# Side-chain requirements of a minibinder against a Bacteroidales pyrophosphokinase

The site considered here, on 2-amino-4-hydroxy-6-hydroxymethyldihydropteridine pyrophosphokinase from Bacteroidales, mixes aliphatic and charged strand residues with loops containing proline and tryptophan. A binder must cover the nonpolar groups without crowding them or leaving nearby charges unpaired.

Target sequence: MAIVYLSLGSNLGDRHSLLSAALEMLQTRVGRLLTLSRFYETEPWGFESPHPFLNAVVALRSELKPQDILHITQAIERELGRTQKSNGGVYHDRPIDIDILLHSVYPKVQSPELELPHPQMWQRDFVRMPLSDVAPWLHPEAPTPNL

Starting design, a three-helix minibinder of 74 residues: SPERYRELAERIVDLIEESFAILRVLRDDEESRRVRREFYELIGEALRSGDLEKAIEAFEEFLEFLRRKARRQQ

Predicted starting complex, target first:
């Protein structure tokens, strides 16, 4: 009964295939797809790497609570990271990252493992640009309700 | 009341879902882009003010535009 926004990123391996696999797993385990942004290629930020990121934002319709979604996204990250580990040597980078941005039923979450709205979602262009593809009405000044 | 808020929020999620279902198959042109920008601003203002009833009205008008546009495409 909620809309949930998630950010995805990959800078290692077959990035498009990894994002596609993560999206399939999210649709199976978290909720049905409402909309998906374009895929954006961005330069690494905060460290040196020859591997640019591929980023997207997805909106899902879900009945899950934020903590349950977090457990699922962490499991997906491990499964896809473990899968890439078997493909020789690329495990040293992070092949997939999934961040929960917003949840329409639980608009504010503050726990050791999870903060919603995601505290950096409006400061990161690799989040803001794809987010504008899926939820162009959202603005940082008054994000309540998080729809 | 909390129950009414939930009902209005759920209606908005339904409207979002239906709107994007049409947008996925709608041909992109300048009129469509202009109208989308106008509705997104109106919807955003209503949501920022916490006026869910006004947001629903804006989404319903937007959905009606999308339905008319899709019919002309057929």
């Amino acid at each position: 009964m909620a809309i949930v926004y998630l950010s995805l990123g990959s800078n290692l391996g077959d990035r498009h295939s990894l994002l596609s696999a993560a999206l399939e797993m999210l649709q199976t385990r978290v909720g049905r797809l409402l909309t998906l942004s374009r895929f954006y290629e961005t330069e690494p930020w905060g460290f040196e790497s020859p591997h640019p990121f591929l980023n997207a934002v997805v909106a899902l319709r879900s009945e899950l609570k934020p903590q349950d979604i977090l457990h699922i996204t962490q499991a997906i990250e491990r499964e896809l990271g473990r899968t890439q580990k078997s493909n020789g040597g690329v495990y040293h980078d992070r092949p997939i990252d999934i961040d929960i941005l917003l949840h329409s039923v639980y608009p504010k979450v503050q726990s050791p493992e999870l903060e919603l709205p995601h505290p950096q979602m409006w400061q990161r262009d690799f989040v803001r640009m794809p987010l504008s593809d899926v939820a162009p009405w959202l603005h940082p000044e008054a994000p309540t309700p998080n729809l | 009341s909390p129950e009414r808020y939930r009902e209005l929020a759920e209606r908005i999620v339904d409207l979002i879902e239906e709107s994007f279902a049409i947008l996925r198959v709608l041909r992109d042109d300048e009129e469509s882009r202009r109208v989308r920008r106008e509705f997104y601003e109106l919807i955003g203002e209503a949501l920022r003010s916490g006026d869910l009833e006004k947001a629903i009205e804006a989404f319903e008008e937007f959905l009606e535009f999308l339905r008319r546009k899709a019919r002309r495409q057929q």

All structures and effects on binding are computational predictions rather than measurements. Each variant is made from, and compared with, the best design so far, called the reference. Mutations always refer to the binder.

## 1. Ile12→Met/Ile16→Trp

The Ile12→Met/Ile16→Trp variant is predicted to bind far less strongly than the reference. In the first helix, Ile12 originally rests on target Leu147, and Ile16 on target Ile3 and Trp137. The variant cannot be placed reliably. An indole may be too large for position 16, although methionine could also contribute.

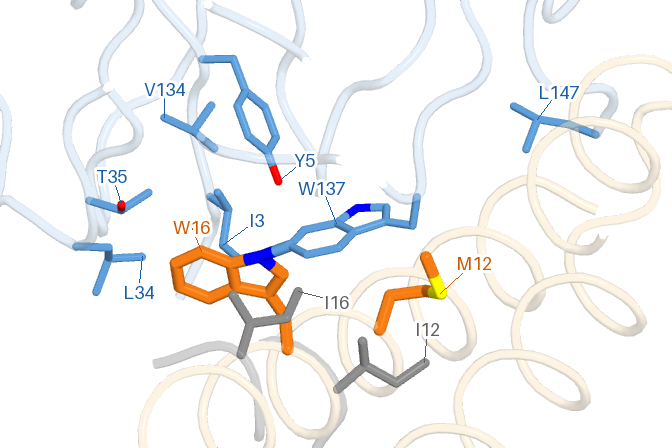
Ile12→Met/Ile16→Trp near target Ile3, Trp137 and Leu147, with old side chains gray, new ones orange and target residues blue. Each close-up shows one of several predicted models, with close polar atoms joined by dashes; a bond that most other predictions lack is treated as absent in the text.

## 2. Arg24→Trp

As a result of Arg24→Trp, much predicted affinity is lost. Arg24, further along the first helix, hydrogen-bonds to the backbone of target Leu34, whereas the variant has no dependable binding geometry. A rigid indole probably cannot reach that backbone as the flexible arginine does.

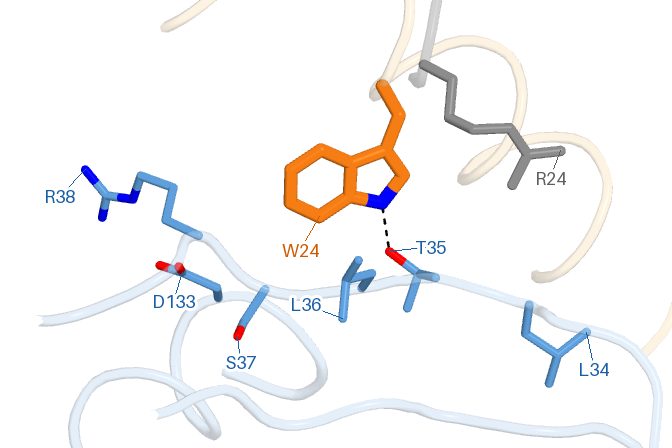
Arg24→Trp beside target Leu34, Thr35 and Leu36.

## 3. Ser19→Arg/Phe20→Ala

In comparison to the reference, the binder carrying Ser19→Arg/Phe20→Ala shows a large gain in predicted affinity. Ser19 has no persistent partner, but Arg19 lies against target Trp137 and hydrogen-bonds to the backbone of target Val134. Position 20 exchanges target Thr35 and Trp137 for Leu34, and binder Tyr5 picks up target Thr144. Arginine plausibly suits an indole neighbor, though the mutations' contributions cannot be separated. Both enter the reference.

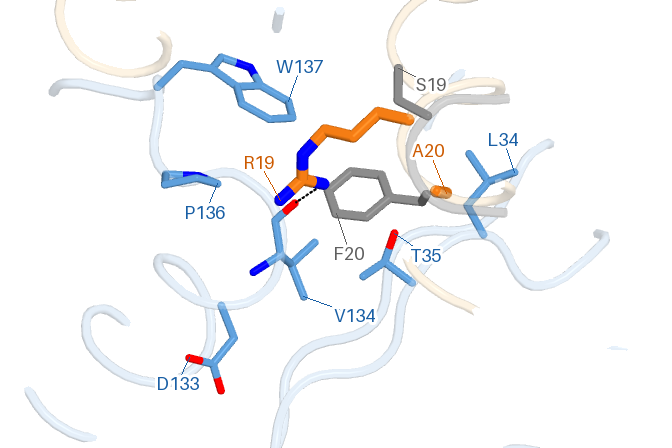
Ser19→Arg/Phe20→Ala near target Leu34, Thr35, Val134 and Trp137.

## 4. Val13→Ala

The Val13→Ala variant is expected to bind more strongly than the reference, and replaces it. Alanine keeps valine's contacts with target Ile3 and Arg61. Binder Tyr5 leaves target Thr144 to meet Pro107 and hydrogen-bond to the Ser104 backbone, while binder Arg6 reaches target Val105. Binder Ala9 loses its packing against target Leu147, and Arg19 its backbone hydrogen bond. The smaller side chain appears to let the first helix settle differently.

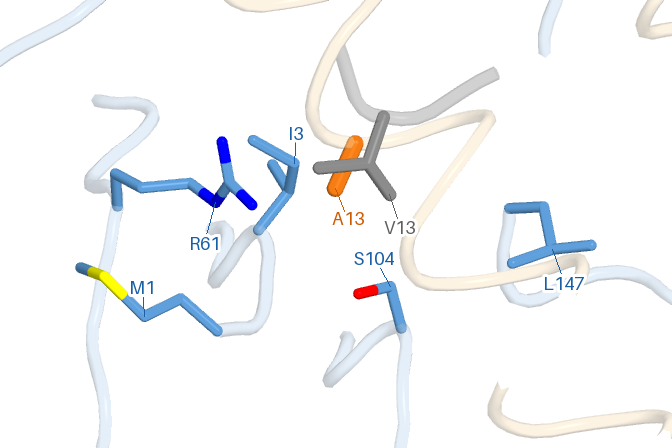
Val13→Ala facing target Ile3 and Arg61.

## 5. Ile16→Phe/Arg19→Val

With Ile16→Phe/Arg19→Val, computed affinity falls steeply. The binder adopts a different pose, in which position 16 leaves target Ile3 and Trp137 for Leu23, Glu24 and Leu33, and Val19 has no lasting contact. Added bulk at 16, the loss of arginine from target Trp137, or both may be responsible.

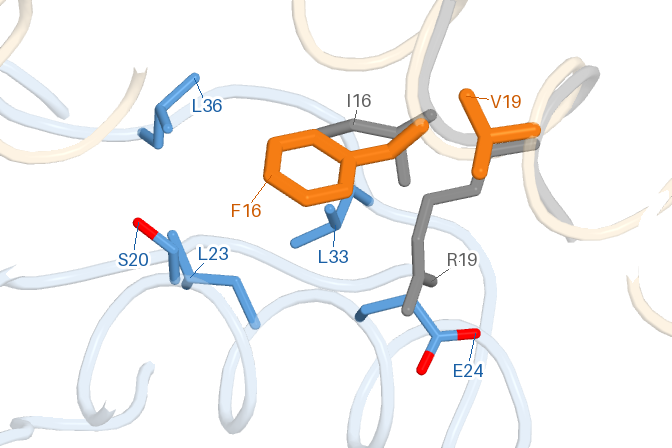
Ile16→Phe/Arg19→Val near target Leu23, Glu24 and Leu33, with the old binder superimposed on the new pose.

## 6. Tyr40→Trp/Gly44→Ser

Relative to the reference, Tyr40→Trp/Gly44→Ser shows a large loss of predicted affinity. In the second helix, Trp40 retains tyrosine's contacts with target Pro136 and Trp137. Gly44 only grazes that tryptophan, whereas Ser44 packs against it and hydrogen-bonds to its backbone. An added hydrogen bond therefore does not guarantee improvement, and the contacts leave the loss unexplained.

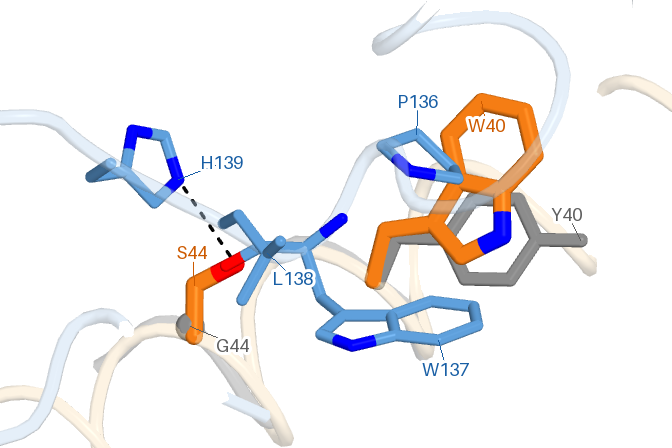
Tyr40→Trp/Gly44→Ser against target Pro136 and Trp137.

## 7. Tyr40→Phe

The Tyr40→Phe variant is predicted to bind less strongly than the reference. The ring still lies on target Pro136 and Trp137. Since only the hydroxyl is removed, that group seems useful, although no hydrogen bond to the target accounts for its effect.

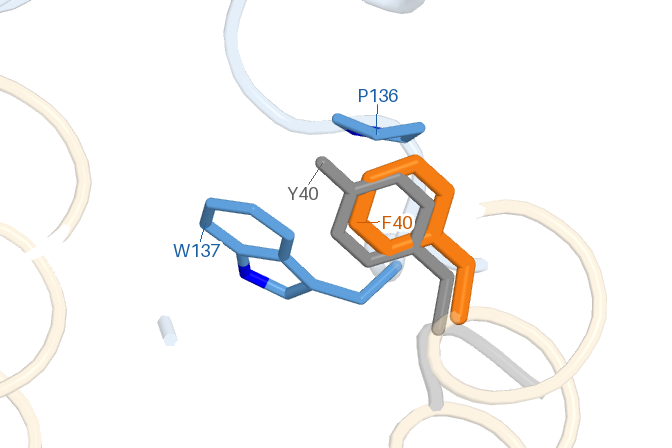
Tyr40→Phe beside target Pro136 and Trp137.

## 8. Leu52→Phe

As a result of Leu52→Phe, predicted affinity is essentially neither gained nor lost. This third-helix residue moves from target Leu147 to Thr144, while binder Ile12 regains Leu147 and binder Tyr5 reaches target Pro145. The target's terminal segment seems to accept alternative packing. The reference keeps leucine.

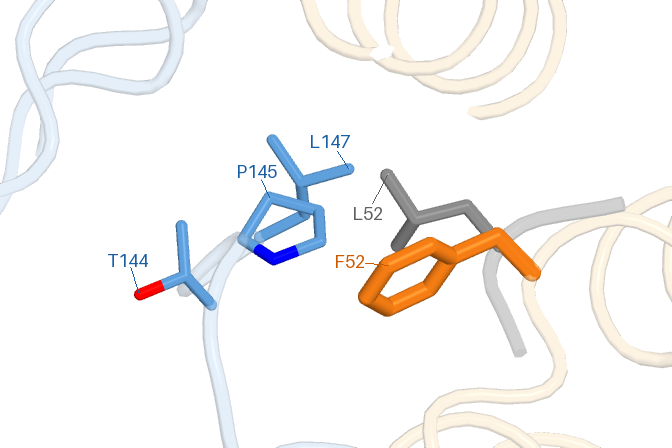
Leu52→Phe near target Thr144, Pro145 and Leu147.

## 9. Arg19→His/Ala20→Phe

In comparison to the reference, the binder carrying Arg19→His/Ala20→Phe shows little change in computed affinity, and is not retained. Histidine takes arginine's place on target Trp137, and Phe20 adds target Thr35 and Trp137 to the Leu34 contact. Phenylalanine is thus tolerated in this pairing, which cautions against crediting the gain in variant 3 simply to its removal.

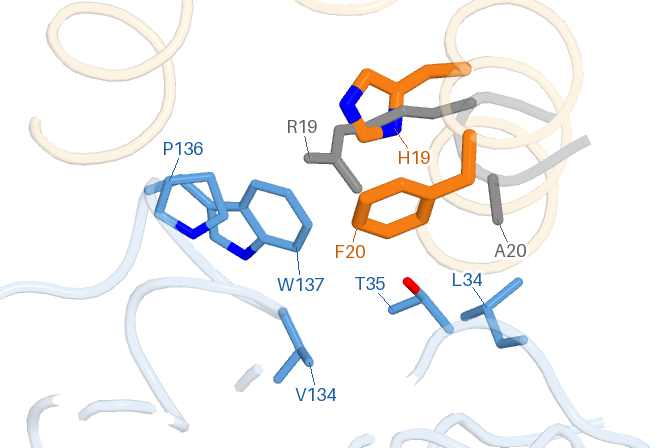
Arg19→His/Ala20→Phe near target Leu34, Thr35 and Trp137.

## 10. Ala9→Gly/Asp14→Gln

The Ala9→Gly/Asp14→Gln variant is expected to bind more weakly than the reference. Position 9 makes only marginal contact either way, but neutral Gln14 forfeits the salt bridge to target Arg61. Binder Glu10 pairs with that arginine instead and Ile12 meets target Leu147, while binder Tyr5 and Arg6 lose their links to the target's Ser104 backbone and Val105. Both the lost charge and glycine's low helix propensity could matter.

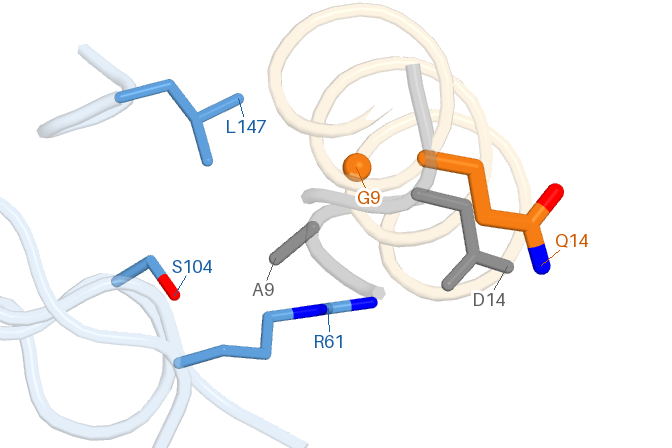
Ala9→Gly/Asp14→Gln near target Arg61, Ser104 and Leu147.

## 11. Ala13→Gln

Ala13→Gln brings a large loss of predicted affinity. Alanine sits against target Ile3 and Arg61, but no convincing complex emerges with glutamine. Together with the benefit of trimming valine, this suggests that the position has very little room.

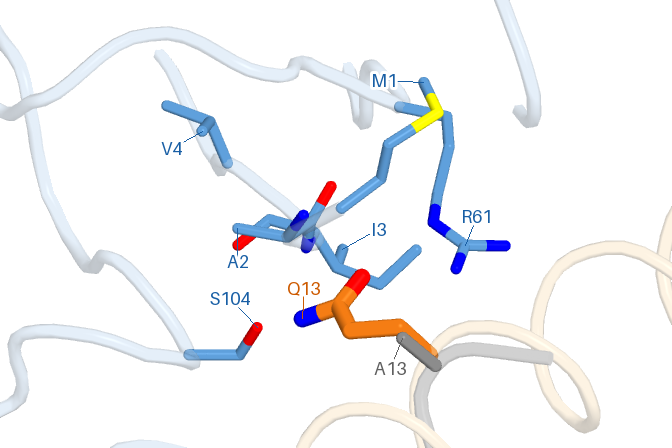
Ala13→Gln near target Ile3 and Arg61, with the variant superimposed on the earlier design's pose.

## 12. Tyr40→Phe/Arg48→Gln

Compared with the reference, Tyr40→Phe/Arg48→Gln shows a loss of modelled affinity. Phe40 keeps target Pro136 and Trp137, and Gln48, in the same helix, adds target Pro143 to arginine's contacts with His139 and Ala142. Binder Ile12 gains target Leu147, and binder Arg24 bonds to the backbone of target Leu33. Tyr40→Phe alone is similarly unfavorable, so glutamine has no evident effect of its own.

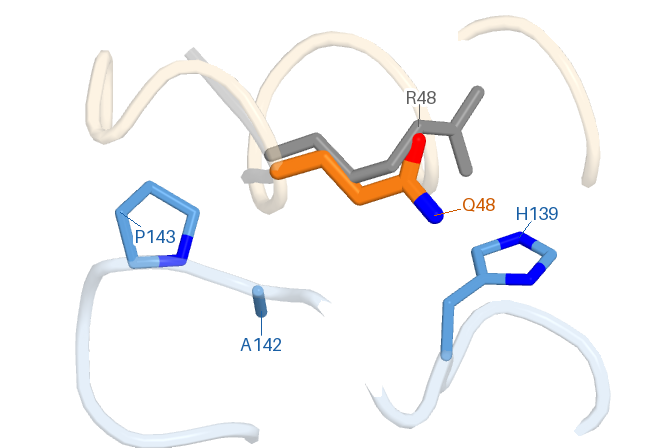
Arg48→Gln beside target His139, Ala142 and Pro143.

## 13. Ile12→Thr/Ala13→Met

The Ile12→Thr/Ala13→Met variant is predicted to bind much less strongly than the reference. Thr12 packs more fully against target Leu147, and Met13 spreads beyond target Ile3 and Arg61 to Met1, Ala2 and Leu34. However, binder Tyr5 and Arg24 lose their hydrogen bonds to the backbones of target Ser104 and Leu34, respectively. Methionine may wedge the helix away, though threonine's share is unknown.

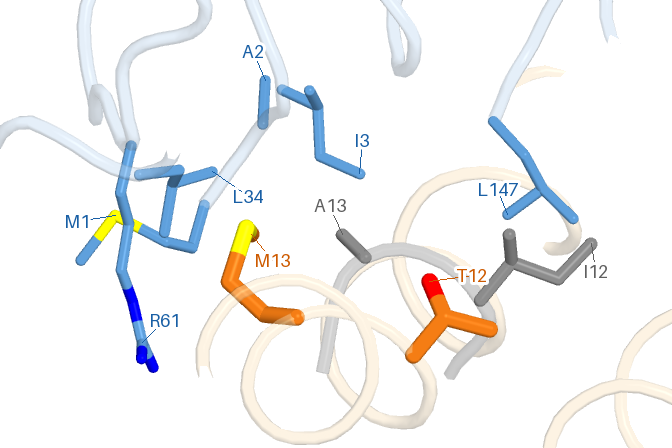
Ile12→Thr/Ala13→Met near target Met1, Ile3, Arg61 and Leu147.

## 14. Ile16→Val/Phe62→Leu

As a result of Ile16→Val/Phe62→Leu, predicted affinity is gained, and both mutations join the reference. Valine preserves the contacts with target Ile3 and Trp137, while position 62, in the third helix, has no regular target partner in either form. A better fit at 16 or altered packing within the binder is possible, but the contacts do not distinguish them.

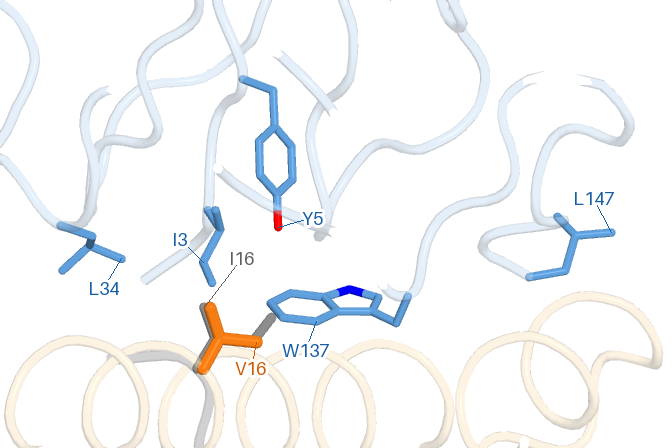
Ile16→Val near target Ile3 and Trp137.

## 15. Asp14→Tyr/Tyr40→Phe

In comparison to the reference, the binder carrying Asp14→Tyr/Tyr40→Phe shows a large loss of computed affinity. Phe40 keeps the usual partners, but Tyr14 merely brushes target Arg61, where aspartate forms a salt bridge. Binder Glu17 adds packing against that arginine, and binder Tyr5 loses its bond to target Ser104. The decline exceeds that of Tyr40→Phe alone in the earlier reference, suggesting a further cost of replacing the aspartate.

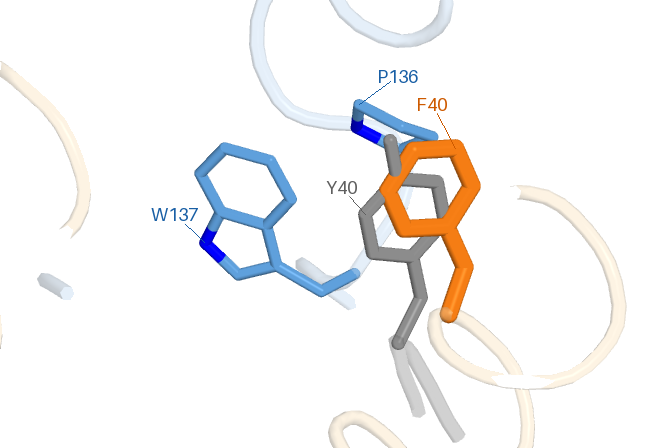
Tyr40→Phe against target Pro136 and Trp137.

## 16. Glu17→Ser/Arg24→Val

The Glu17→Ser/Arg24→Val variant is expected to bind far more weakly than the reference. Glu17 forms salt bridges with target Arg32 and Arg61 and lies on Leu34, whereas serine offers only a hydrogen bond to Arg32. Val24 loses the bond to the target's Leu34 backbone. Both replacements probably lack the necessary reach and charge, although their costs cannot be apportioned.

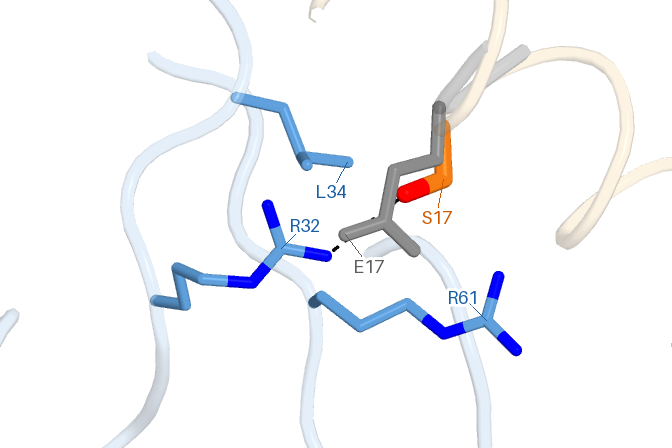
Glu17→Ser facing target Arg32, Leu34 and Arg61.

## 17. Ala13→Leu/Phe59→Ile

With Ala13→Leu/Phe59→Ile, much predicted affinity is lost. Leu13 extends past target Ile3 to Ala2 and Arg61, while position 59, in the third helix, loses target Trp137. Binder Leu47 gains target Leu147, but binder Tyr5 and Arg6 give up their links to target Ser104, Val105 and Pro107. Crowding at 13 may undo the arrangement gained with alanine, and the missing aromatic contact could add to the loss.

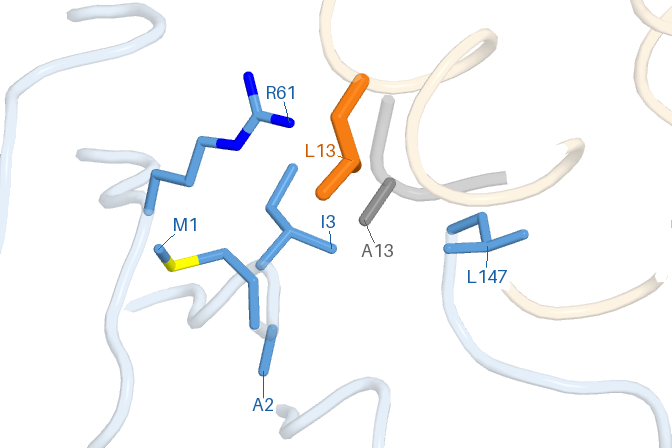
Ala13→Leu near target Ala2, Ile3 and Arg61.

## 18. Tyr40→Trp

Relative to the reference, Tyr40→Trp shows a large loss of modelled affinity. The partners remain target Pro136 and Trp137, so contacts alone give no explanation. Tryptophan is unfavorable even without the serine of variant 6, and since phenylalanine also falls short, both ring shape and hydroxyl may matter.

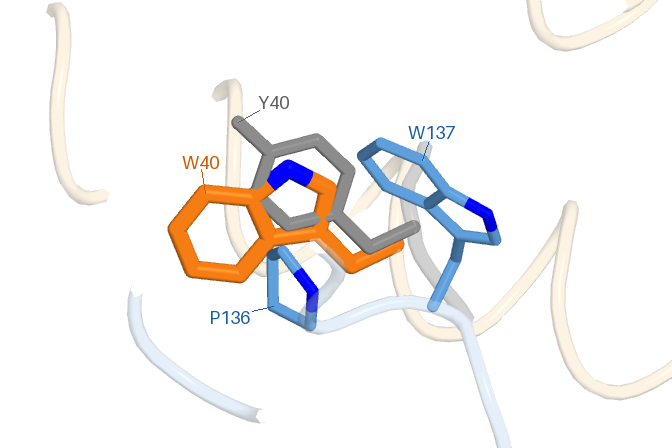
Tyr40→Trp beside target Pro136 and Trp137.

## 19. Val16→Leu/Leu47→Ile

The Val16→Leu/Leu47→Ile variant is predicted to bind far less strongly than the reference. Leu16 still meets target Ile3 and Trp137. Position 47, in the second helix, remains peripheral, brushing target Trp137, Ala142 and Pro143 instead of Trp137 and Leu138. These contacts reveal no clear cause, but both mutations move a branch point and could disturb close packing.

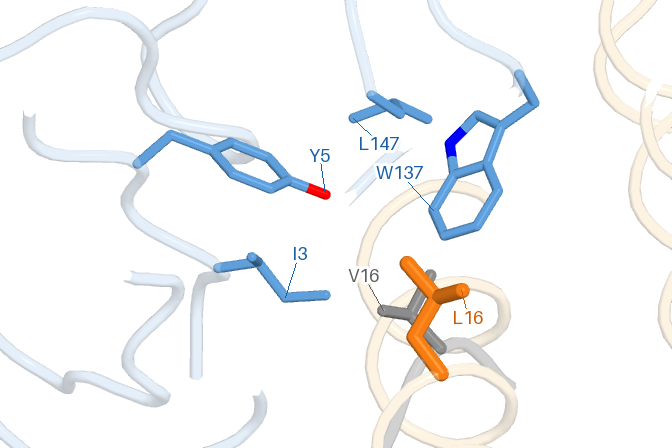
Val16→Leu near target Ile3 and Trp137.

## What the target asks of a binder

The best design is variant 14, which carries Val13→Ala/Ile16→Val/Ser19→Arg/Phe20→Ala/Phe62→Leu. Its interface is modelled with confidence, and its predicted binding is far stronger than that of the starting design.

Final sequence: SPERYRELAERIADLVEERAAILRVLRDDEESRRVRREFYELIGEALRSGDLEKAIEAFEELLEFLRRKARRQQ

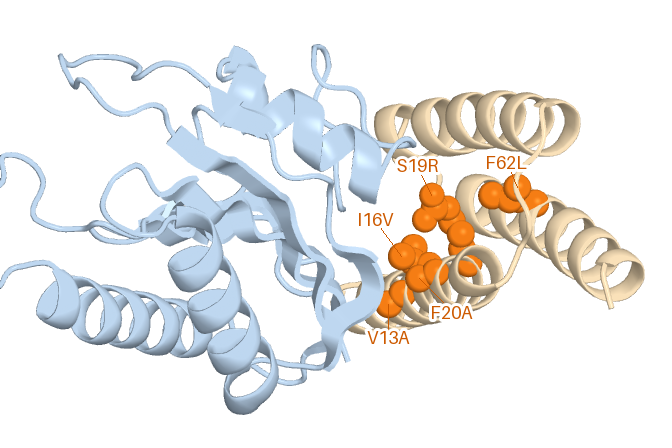
The final complex, with the target pale blue, the binder pale orange and side chains that differ from the start shown as orange spheres.

The predictions favor small nonpolar residues opposite target Ile3, namely alanine at binder position 13 and a compact β-branched residue at 16. Alanine appears to let binder Tyr5 and Arg6 engage the target loop from Ser104 to Pro107. Target Trp137 is best surrounded by binder Val16, Arg19, Tyr40, Ile43 and Phe59, with tyrosine preferred to either other aromatic tried at 40.

The favored polar arrangement keeps acidic binder residues at 14 and 17 opposite target Arg61, with Glu17 also reaching target Arg32, and retains binder Arg24 for the target's Leu34 backbone. Evidence for the acids comes only from paired mutations. Position 52 and the pair at 19 and 20 allow some latitude.

The predictions argue against enlarging position 13, placing leucine or aromatic rings at 16, and removing these charged residues, although several of those changes were tested only in combination. Additional contacts alone are a poor guide at this site, where fit appears to matter more than bulk.